Substitutions in a nanobody designed against Cas2

The starting design is a nanobody modelled against a helix, a loop and a strand of the CRISPR-associated endoribonuclease Cas2 from Streptomyces. All structures and binding outcomes here are computed, not measured.

Target sequence: MMDLLLTYDVDTTSPEGAKRLRRVAKLCEGYGLRVQKSVFEIVADDAELLRLLARIDSTIDTERDSIRIYRLPHNGLADVQTLGIARVQSHRDDLVL

Starting nanobody: QVQLQESGGGLVQSGGSLRLSCAASRNISSFFLMGWYRQAPGNQRELVASIFNDGGTDYVDSVKGRFTISRDIAENTVYLQMNSLNPEDTAVYYCKGSLLLGGDLVAYWGKGTQVTVSS

A model of the two together, with the target as the first chain:
């Protein structure tokens, strides 16, 4: 399993671009946690990453849009500092309240 | 830089076959995905077939059973065998190769090759 940070910048100056943005975000939600508007934390093996990349590749316009994937050190997602309001994800353990 | 060069297009009668080739200027194993796209006049460019760096393949429903994507790593070439062609397959066919460069998802396109299927 790899710890990954995925970021994207989709050109939304057209309705087609706005549609691509929604589709990229939806694809990423299937693989990880959205921590910022266009930033996802992902834990995946090689096969899962390959499938995600292929789906993103078929969705974006590589001449207009930018995707970056950062491979973090082992457990790198557990070593994150935040200031202000952290993007809160729903945890099943946290849903007792 | 990465260059992709398509060849094998042309005019063929309905029911005929063509084999497209896409020669790459770098080792094709370095692309996590290579594929063929096509664009008919007035339409958006659409995916036809893709091949992963592990050898897995995917096809759009309209070409399943008729088209086969394959590769020859030693020749740095990806192929599209197109059988049972019909006029609706008429388009410019483009080769695409996608990889990660320093964390960036980057794609390269060939210039395209015309396929025309007459009725």
């Amino acid at each position: 399993m790899m710890d990954l940070l995925l970021t994207y910048d989709v050109d939304t100056t057209s309705p087609e671009g706005a549609k691509r943005l929604r589709r990229v975000a939806k694809l990423c939600e299937g693989y990880g946690l959205r921590v910022q508007k266009s930033v996802f934390e992902i834990v995946a093996d090689d096969a899962e990453l390959l499938r995600l990349l292929a789906r993103i590749d078929s969705t974006i316009d590589t001449e207009r849009d930018s995707i970056r994937i950062y491979r973090l050190p082992h457990n790198g997602l557990a070593d994150v500092q935040t200031l202000g309001i952290a993007r809160v994800q729903s945890h099943r353990d946290d849903l007792v309240l | 830089q990465v260059q992709l060069q398509e060849s094998g297009g042309g005019l063929v009668q309905s029911g005929g076959s063509l084999r497209l080739s896409c020669a790459a200027s770098r080792n094709i194993s370095s692309f996590f995905l290579m594929g063929w796209y096509r664009q008919a006049p007035g339409n958006q460019r659409e995916l036809v077939a893709s091949i992963f760096n592990d050898g897995g393949t995917d096809y759009v429903d309209s070409v399943k059973g008729r088209f086969t994507i394959s590769r020859d790593i030693a020749e740095n070439t990806v192929y599209l065998q197109m059988n049972s062609l019909n006029p609706e397959d008429t388009a410019v066919y483009y080769c695409k190769g996608s990889l990660l460069l320093g964390g960036d998802l980057v794609a390269y396109w060939g210039k395209g090759t015309q396929v025309t299927v007459s009725s």

Numbering runs sequentially along each chain, not by an antibody scheme, and every substitution is in the nanobody. Its Phe32 and Leu33 (CDR1), Phe52 and Asp54 (CDR2) and Leu100 (CDR3) cover the target helix at Leu50, Leu53 and Ala54. Elsewhere in CDR3, Lys96 and Ser98 engage target Asp57, and Ala107 rests on target Thr62. Gly103 and Leu105 pair backbones with target Ile69 and Ile67, while Asp104 forms a salt bridge with target Arg68. This design is our first lead.

1. Claim: the Ala107Val mutant and the current lead bind about equally. True or false? Prediction: false; the mutant binds far worse. Alanine sits against target Thr62, whereas valine yields no reliable placement of the nanobody. Branching so near the backbone may crowd that loop.

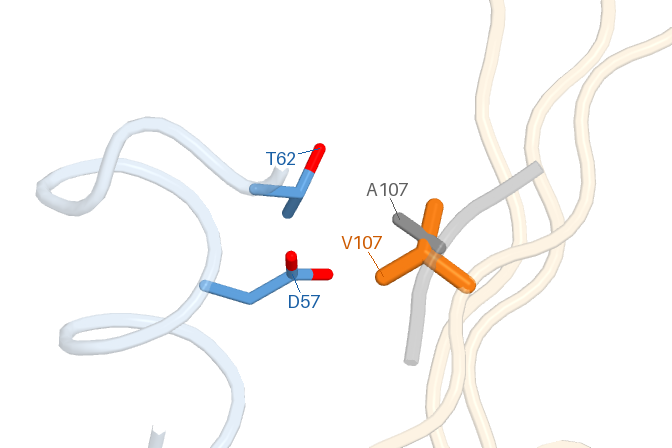
Ala107Val beside target Asp57 and Thr62, with the old side chain gray, the new one orange and target residues blue. These views use one predicted model apiece and draw its polar contacts as dashes; only those that persist from model to model count as bonds in the text.

2. Gain, loss or no change from Phe32Trp, Gly102Glu and Gly103Leu? Prediction: a large loss, with no dependable pose. Phe32 normally covers target Leu50 and Leu53, Gly102 grazes target Arg68, and Gly103 pairs with the strand. All three grow, so crowding is plausible, but none can be singled out.

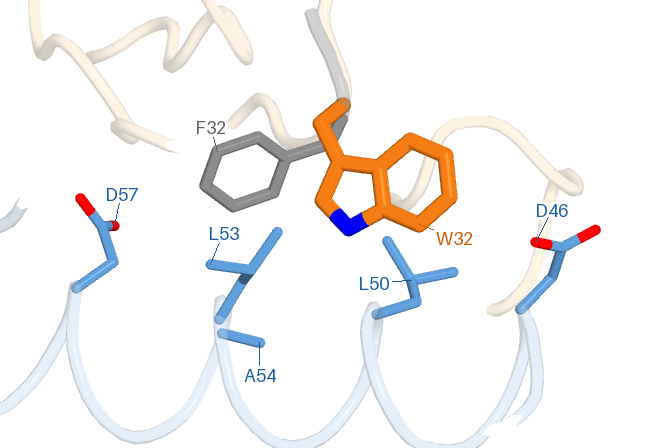
Phe32Trp, overlaid on the lead's pose, near target Leu50 and Leu53.

3. Tell me plainly: do Phe31Ile, Asp58Asn and Ser98Thr help or harm binding? Prediction: they harm it greatly, leaving the pose uncertain. Of the original residues, only Ser98 has a steady contact, a hydrogen bond to target Asp57. Threonine's extra methyl might disturb it, though the other substitutions could act indirectly.

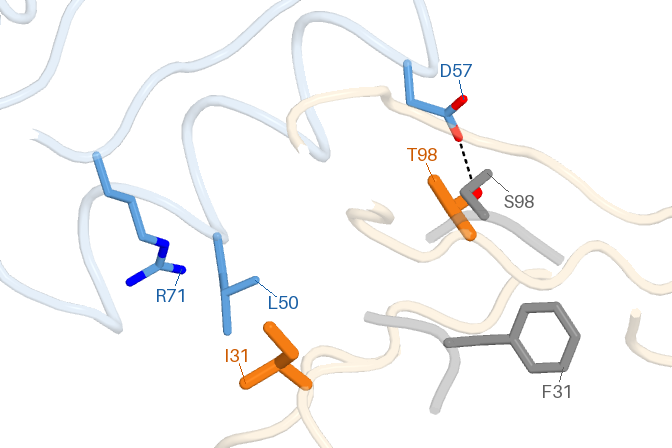
Ser98Thr and Phe31Ile with target Leu50, Asp57 and Arg71.

4. Does the mutant with Phe32Tyr and Leu100Glu hold the target more tightly? Prediction: seemingly not; its grip loosens sharply, and no clear complex emerges. Both original residues touch target Leu53, a hydrophobic spot that probably accepts a hydroxyl or a charge poorly.

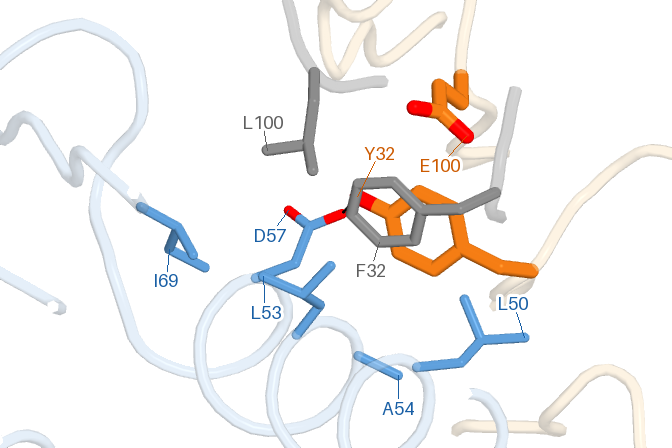
Phe32Tyr and Leu100Glu near target Leu50, Leu53 and Ile69.

5. Are Leu99Gly, Gly103Ser and Asp104Gly deleterious to binding? Prediction: yes, severely, with no trustworthy pose. Leu99 has no steady contact to lose, but Asp104 supplies the charge that pairs with target Arg68. The new glycines may also slacken CDR3 where it meets the strand.

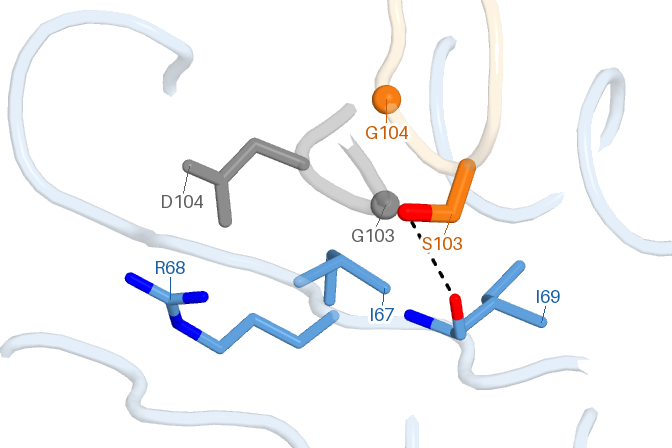
Gly103Ser and Asp104Gly along target Ile67, Arg68 and Ile69.

6. Claim: Asn53Gly, Ser98Thr and Leu105Ile leave binding about the same. True or false? Prediction: false; it is far worse, and the placement is unresolved. In the lead, Asn53 only brushes target Leu50, while Leu105 lies against target Ile67. Ser98Thr recurs, casting suspicion on it without isolating it.

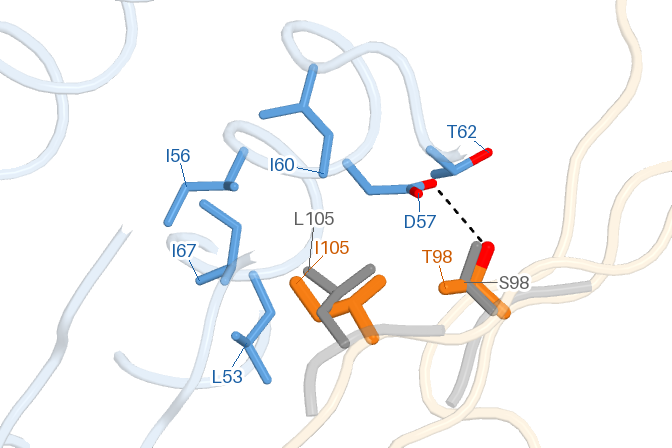
Leu105Ile and Ser98Thr near target Asp57, Ile60 and Ile67.

7. Gain, loss or no change from Phe32Leu, Leu100Phe and Asp104Glu? Prediction: a heavy loss, without a credible pose. The residues facing target Leu53 stay hydrophobic and the partner of target Arg68 stays acidic, which suggests that shape matters as well as chemical class.

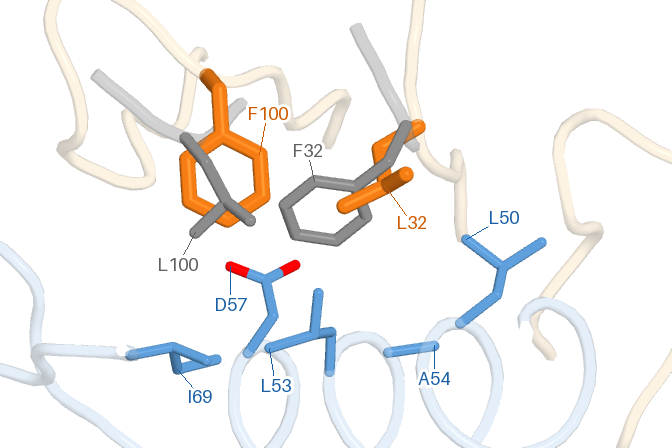
Phe32Leu and Leu100Phe around target Leu50 and Leu53.

8. Plainly, do Leu100Ile, Gly103Arg and Asp104Glu help or harm? Prediction: they harm binding badly, and the new contacts cannot be trusted. Arginine may be repelled by nearby target Arg68, or isoleucine may fit target Leu53 less well than leucine does.

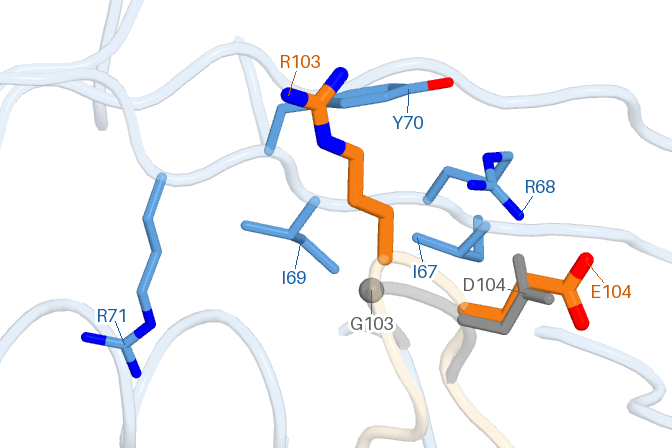
Gly103Arg and Asp104Glu, overlaid on the lead's pose, by target Arg68 and Tyr70.

9. Does the Gly103Asp mutant hold on more tightly? Prediction: seemingly not; its grip loosens. Aspartate keeps the backbone bond to target Ile69, packs against target Arg68 and Tyr70, and adds a salt bridge to that arginine. These contacts do not explain the loss. The starting design remains the current lead.

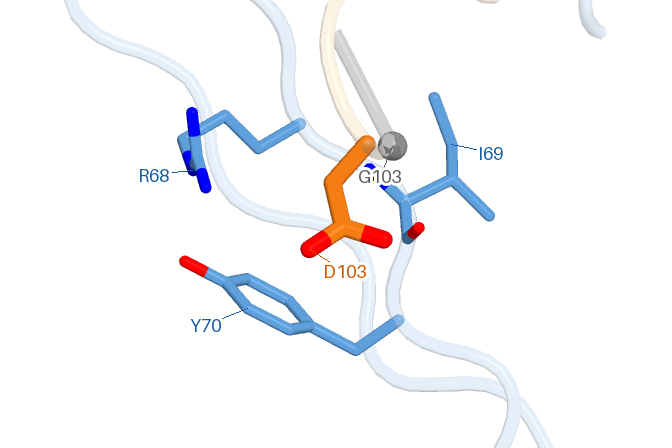
Gly103Asp with target Arg68, Ile69 and Tyr70.

10. Is Ala107Gln deleterious to binding? Prediction: no, it is advantageous. Where alanine merely touches target Thr62, glutamine packs against and hydrogen-bonds to both target Thr62 and Asp57. Its long, neutral amide appears to bridge helix and loop, outweighing Lys96's lost bond to the target's Asp57 backbone. This mutant becomes the current lead.

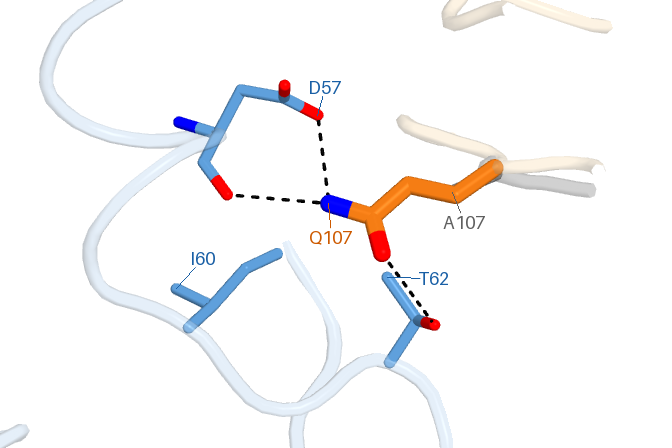
Ala107Gln among target Asp57, Ile60 and Thr62.

11. Claim: adding Leu33Ile and Asp104Glu leaves binding about equal. True or false? Prediction: false; the mutant binds better. Position 33 eases away from target Ala54, while the longer glutamate keeps the salt bridge to target Arg68 and hydrogen-bonds to target Ser66. Lys96 regains its lost bond, and Gln107 bonds further with target Thr62. Credit cannot be divided, and both substitutions carry forward.

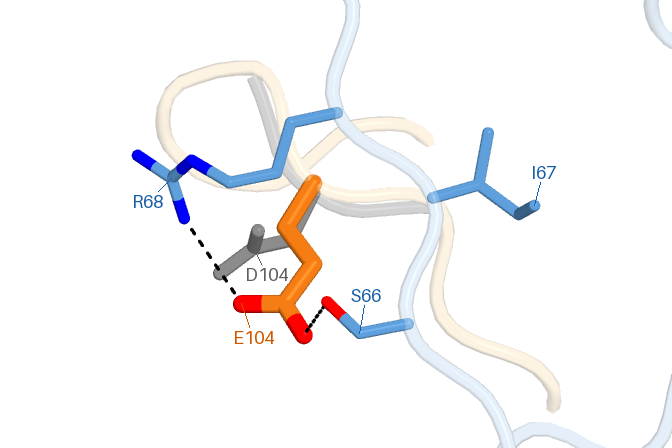
Asp104Glu beside target Ser66, Ile67 and Arg68.

12. Gain, loss or no change from Gln107Asp? Prediction: a large loss, with no settled pose. Glutamine hydrogen-bonds to target Asp57, Ile60 and Thr62. Aspartate's side chain is shorter, cannot donate hydrogen bonds and is probably repelled by target Asp57.

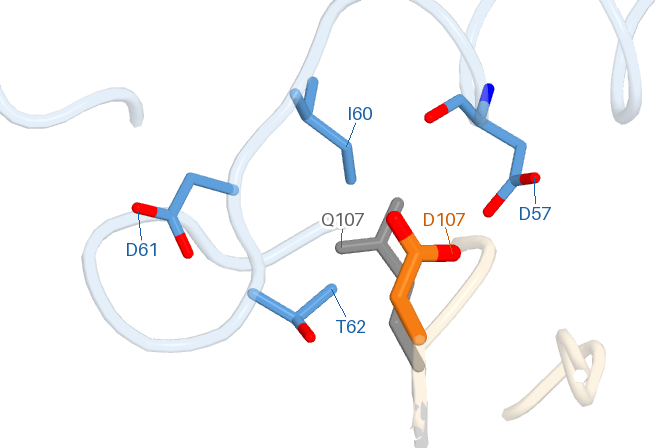
Gln107Asp, overlaid on the lead's pose, near target Asp57, Ile60 and Thr62.

13. Tell me plainly: does Phe32Tyr alone help or harm? Prediction: it harms binding greatly. Tyrosine keeps phenylalanine's packing against target Leu50, Leu53 and Asp57 and adds a hydrogen bond to that aspartate, which Leu105 stops touching. The contacts hardly explain so large a drop, though partly burying a hydroxyl may be costly.

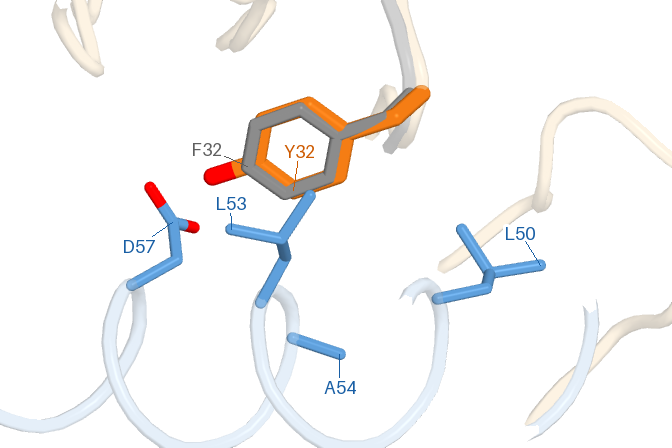
Phe32Tyr against target Leu50, Leu53 and Asp57.

14. Does the mutant with Phe32Ile and Gly103Asn hold on more tightly? Prediction: seemingly not; its grip is far looser. The nanobody shifts, position 32 trading target Asp57 for Ala54. Position 103 loses its backbone bond to target Ile69, and Glu104 its bond to target Ser66. New contacts elsewhere apparently cannot make up for slipping off the strand.

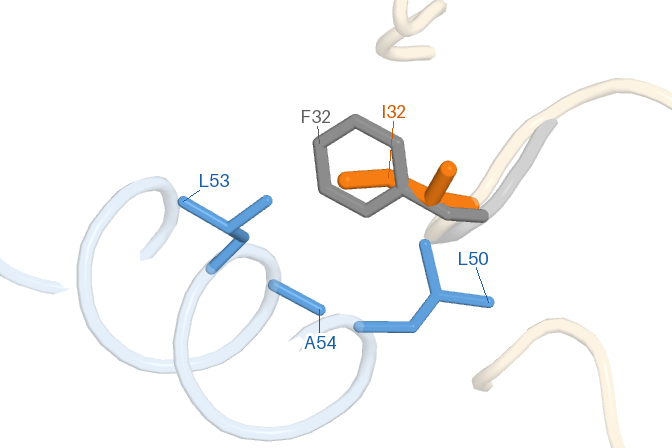
Phe32Ile by target Leu50, Leu53 and Ala54, with the lead overlaid on the new pose.

15. Are Phe52Leu, Asn53Ser and Gly103Asn deleterious? Prediction: no, together they are advantageous. Leu52 keeps target Leu50 but releases target Arg51 and Ala54, and Ser53 still only skims that leucine. Asn103 retains the backbone pairing and adds packing against target Ile69 and Tyr70, a plausible but unisolated source of the gain. All three join the current lead.

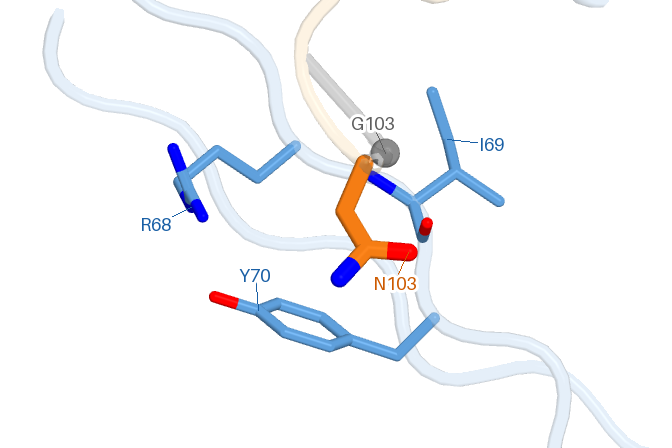
Gly103Asn with target Arg68, Ile69 and Tyr70.

16. Claim: the Phe32Ile mutant and this new lead bind about equally. True or false? Prediction: true, about equally. Ile32 keeps only target Leu53, but Ile33 gains packing against target Ala54 and Asp57, and Leu52 against target Arg51, perhaps compensating. Ile32 and Asn103 also occur together in mutant 14, so their effect seems to depend on nanobody positions 52 and 53. The lead keeps Phe32.

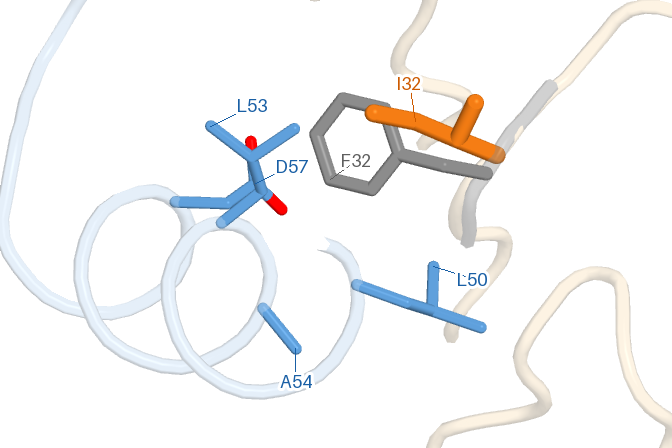
Phe32Ile near target Leu50, Leu53, Ala54 and Asp57.

17. Gain, loss or no change from Ser98His? Prediction: a steep loss, with no convincing complex. Serine's small hydroxyl hydrogen-bonds to target Asp57, and an imidazole ring probably cannot fit the same space.

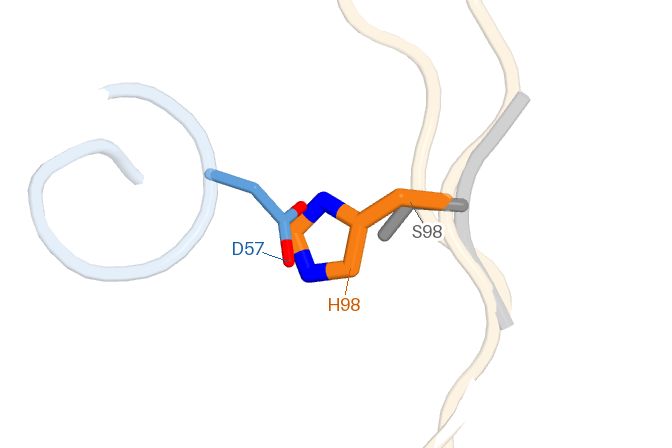
Ser98His, overlaid on the lead's pose, beside target Asp57.

18. In plain terms, do Ile33Tyr and Leu100Gly help or harm? Prediction: they harm binding severely, leaving the pose in doubt. Glycine removes the side chain covering target Leu53, while tyrosine adds bulk where isoleucine just grazes target Ala54 and Asp57. Either could be responsible.

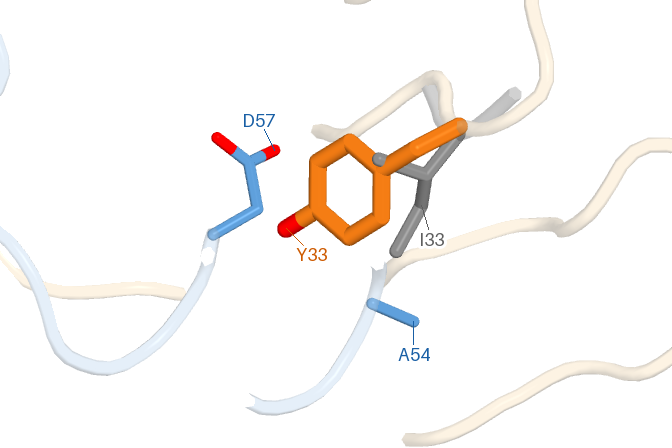
Ile33Tyr near target Ala54 and Asp57.

The best design overall is mutant 15, carrying Leu33Ile, Phe52Leu, Asn53Ser, Gly103Asn, Asp104Glu and Ala107Gln. It is predicted to bind far better than the start, through a confidently modelled interface.

Final nanobody: QVQLQESGGGLVQSGGSLRLSCAASRNISSFFIMGWYRQAPGNQRELVASILSDGGTDYVDSVKGRFTISRDIAENTVYLQMNSLNPEDTAVYYCKGSLLLGNELVQYWGKGTQVTVSS

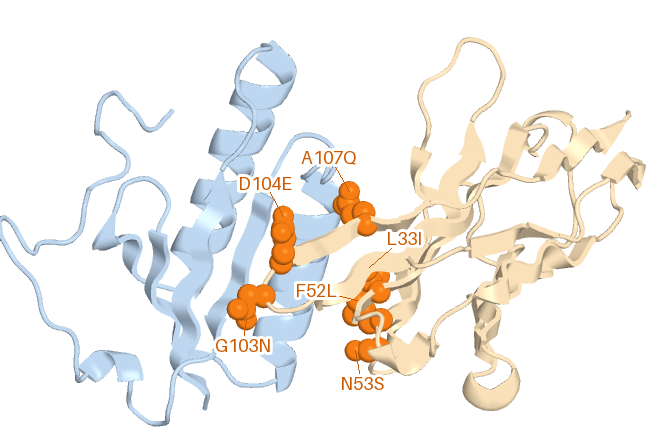
The final complex, with the target pale blue, the nanobody pale orange and the substituted side chains as orange spheres.

So what does this target want? Over its Leu50 and Leu53, the predictions favor hydrophobic side chains: nanobody Phe32, Leu52 and Leu100, with Ile32 tolerated in the final setting. Around target Asp57, they favor positive Lys96, small polar Ser98 and long, neutral Gln107, which also reaches target Ile60 and Thr62. Along the target strand, they favor backbone pairing through neutral Asn103 and hydrophobic Leu105, with acidic Glu104 reaching target Ser66 and Arg68.

Single substitutions argue against valine or aspartate at nanobody position 107, histidine at 98, tyrosine at 32 and aspartate at 103. Replacing Leu100 also looks risky, though it is only tested in combinations. An extra hydrogen bond or salt bridge does not by itself ensure better predicted binding.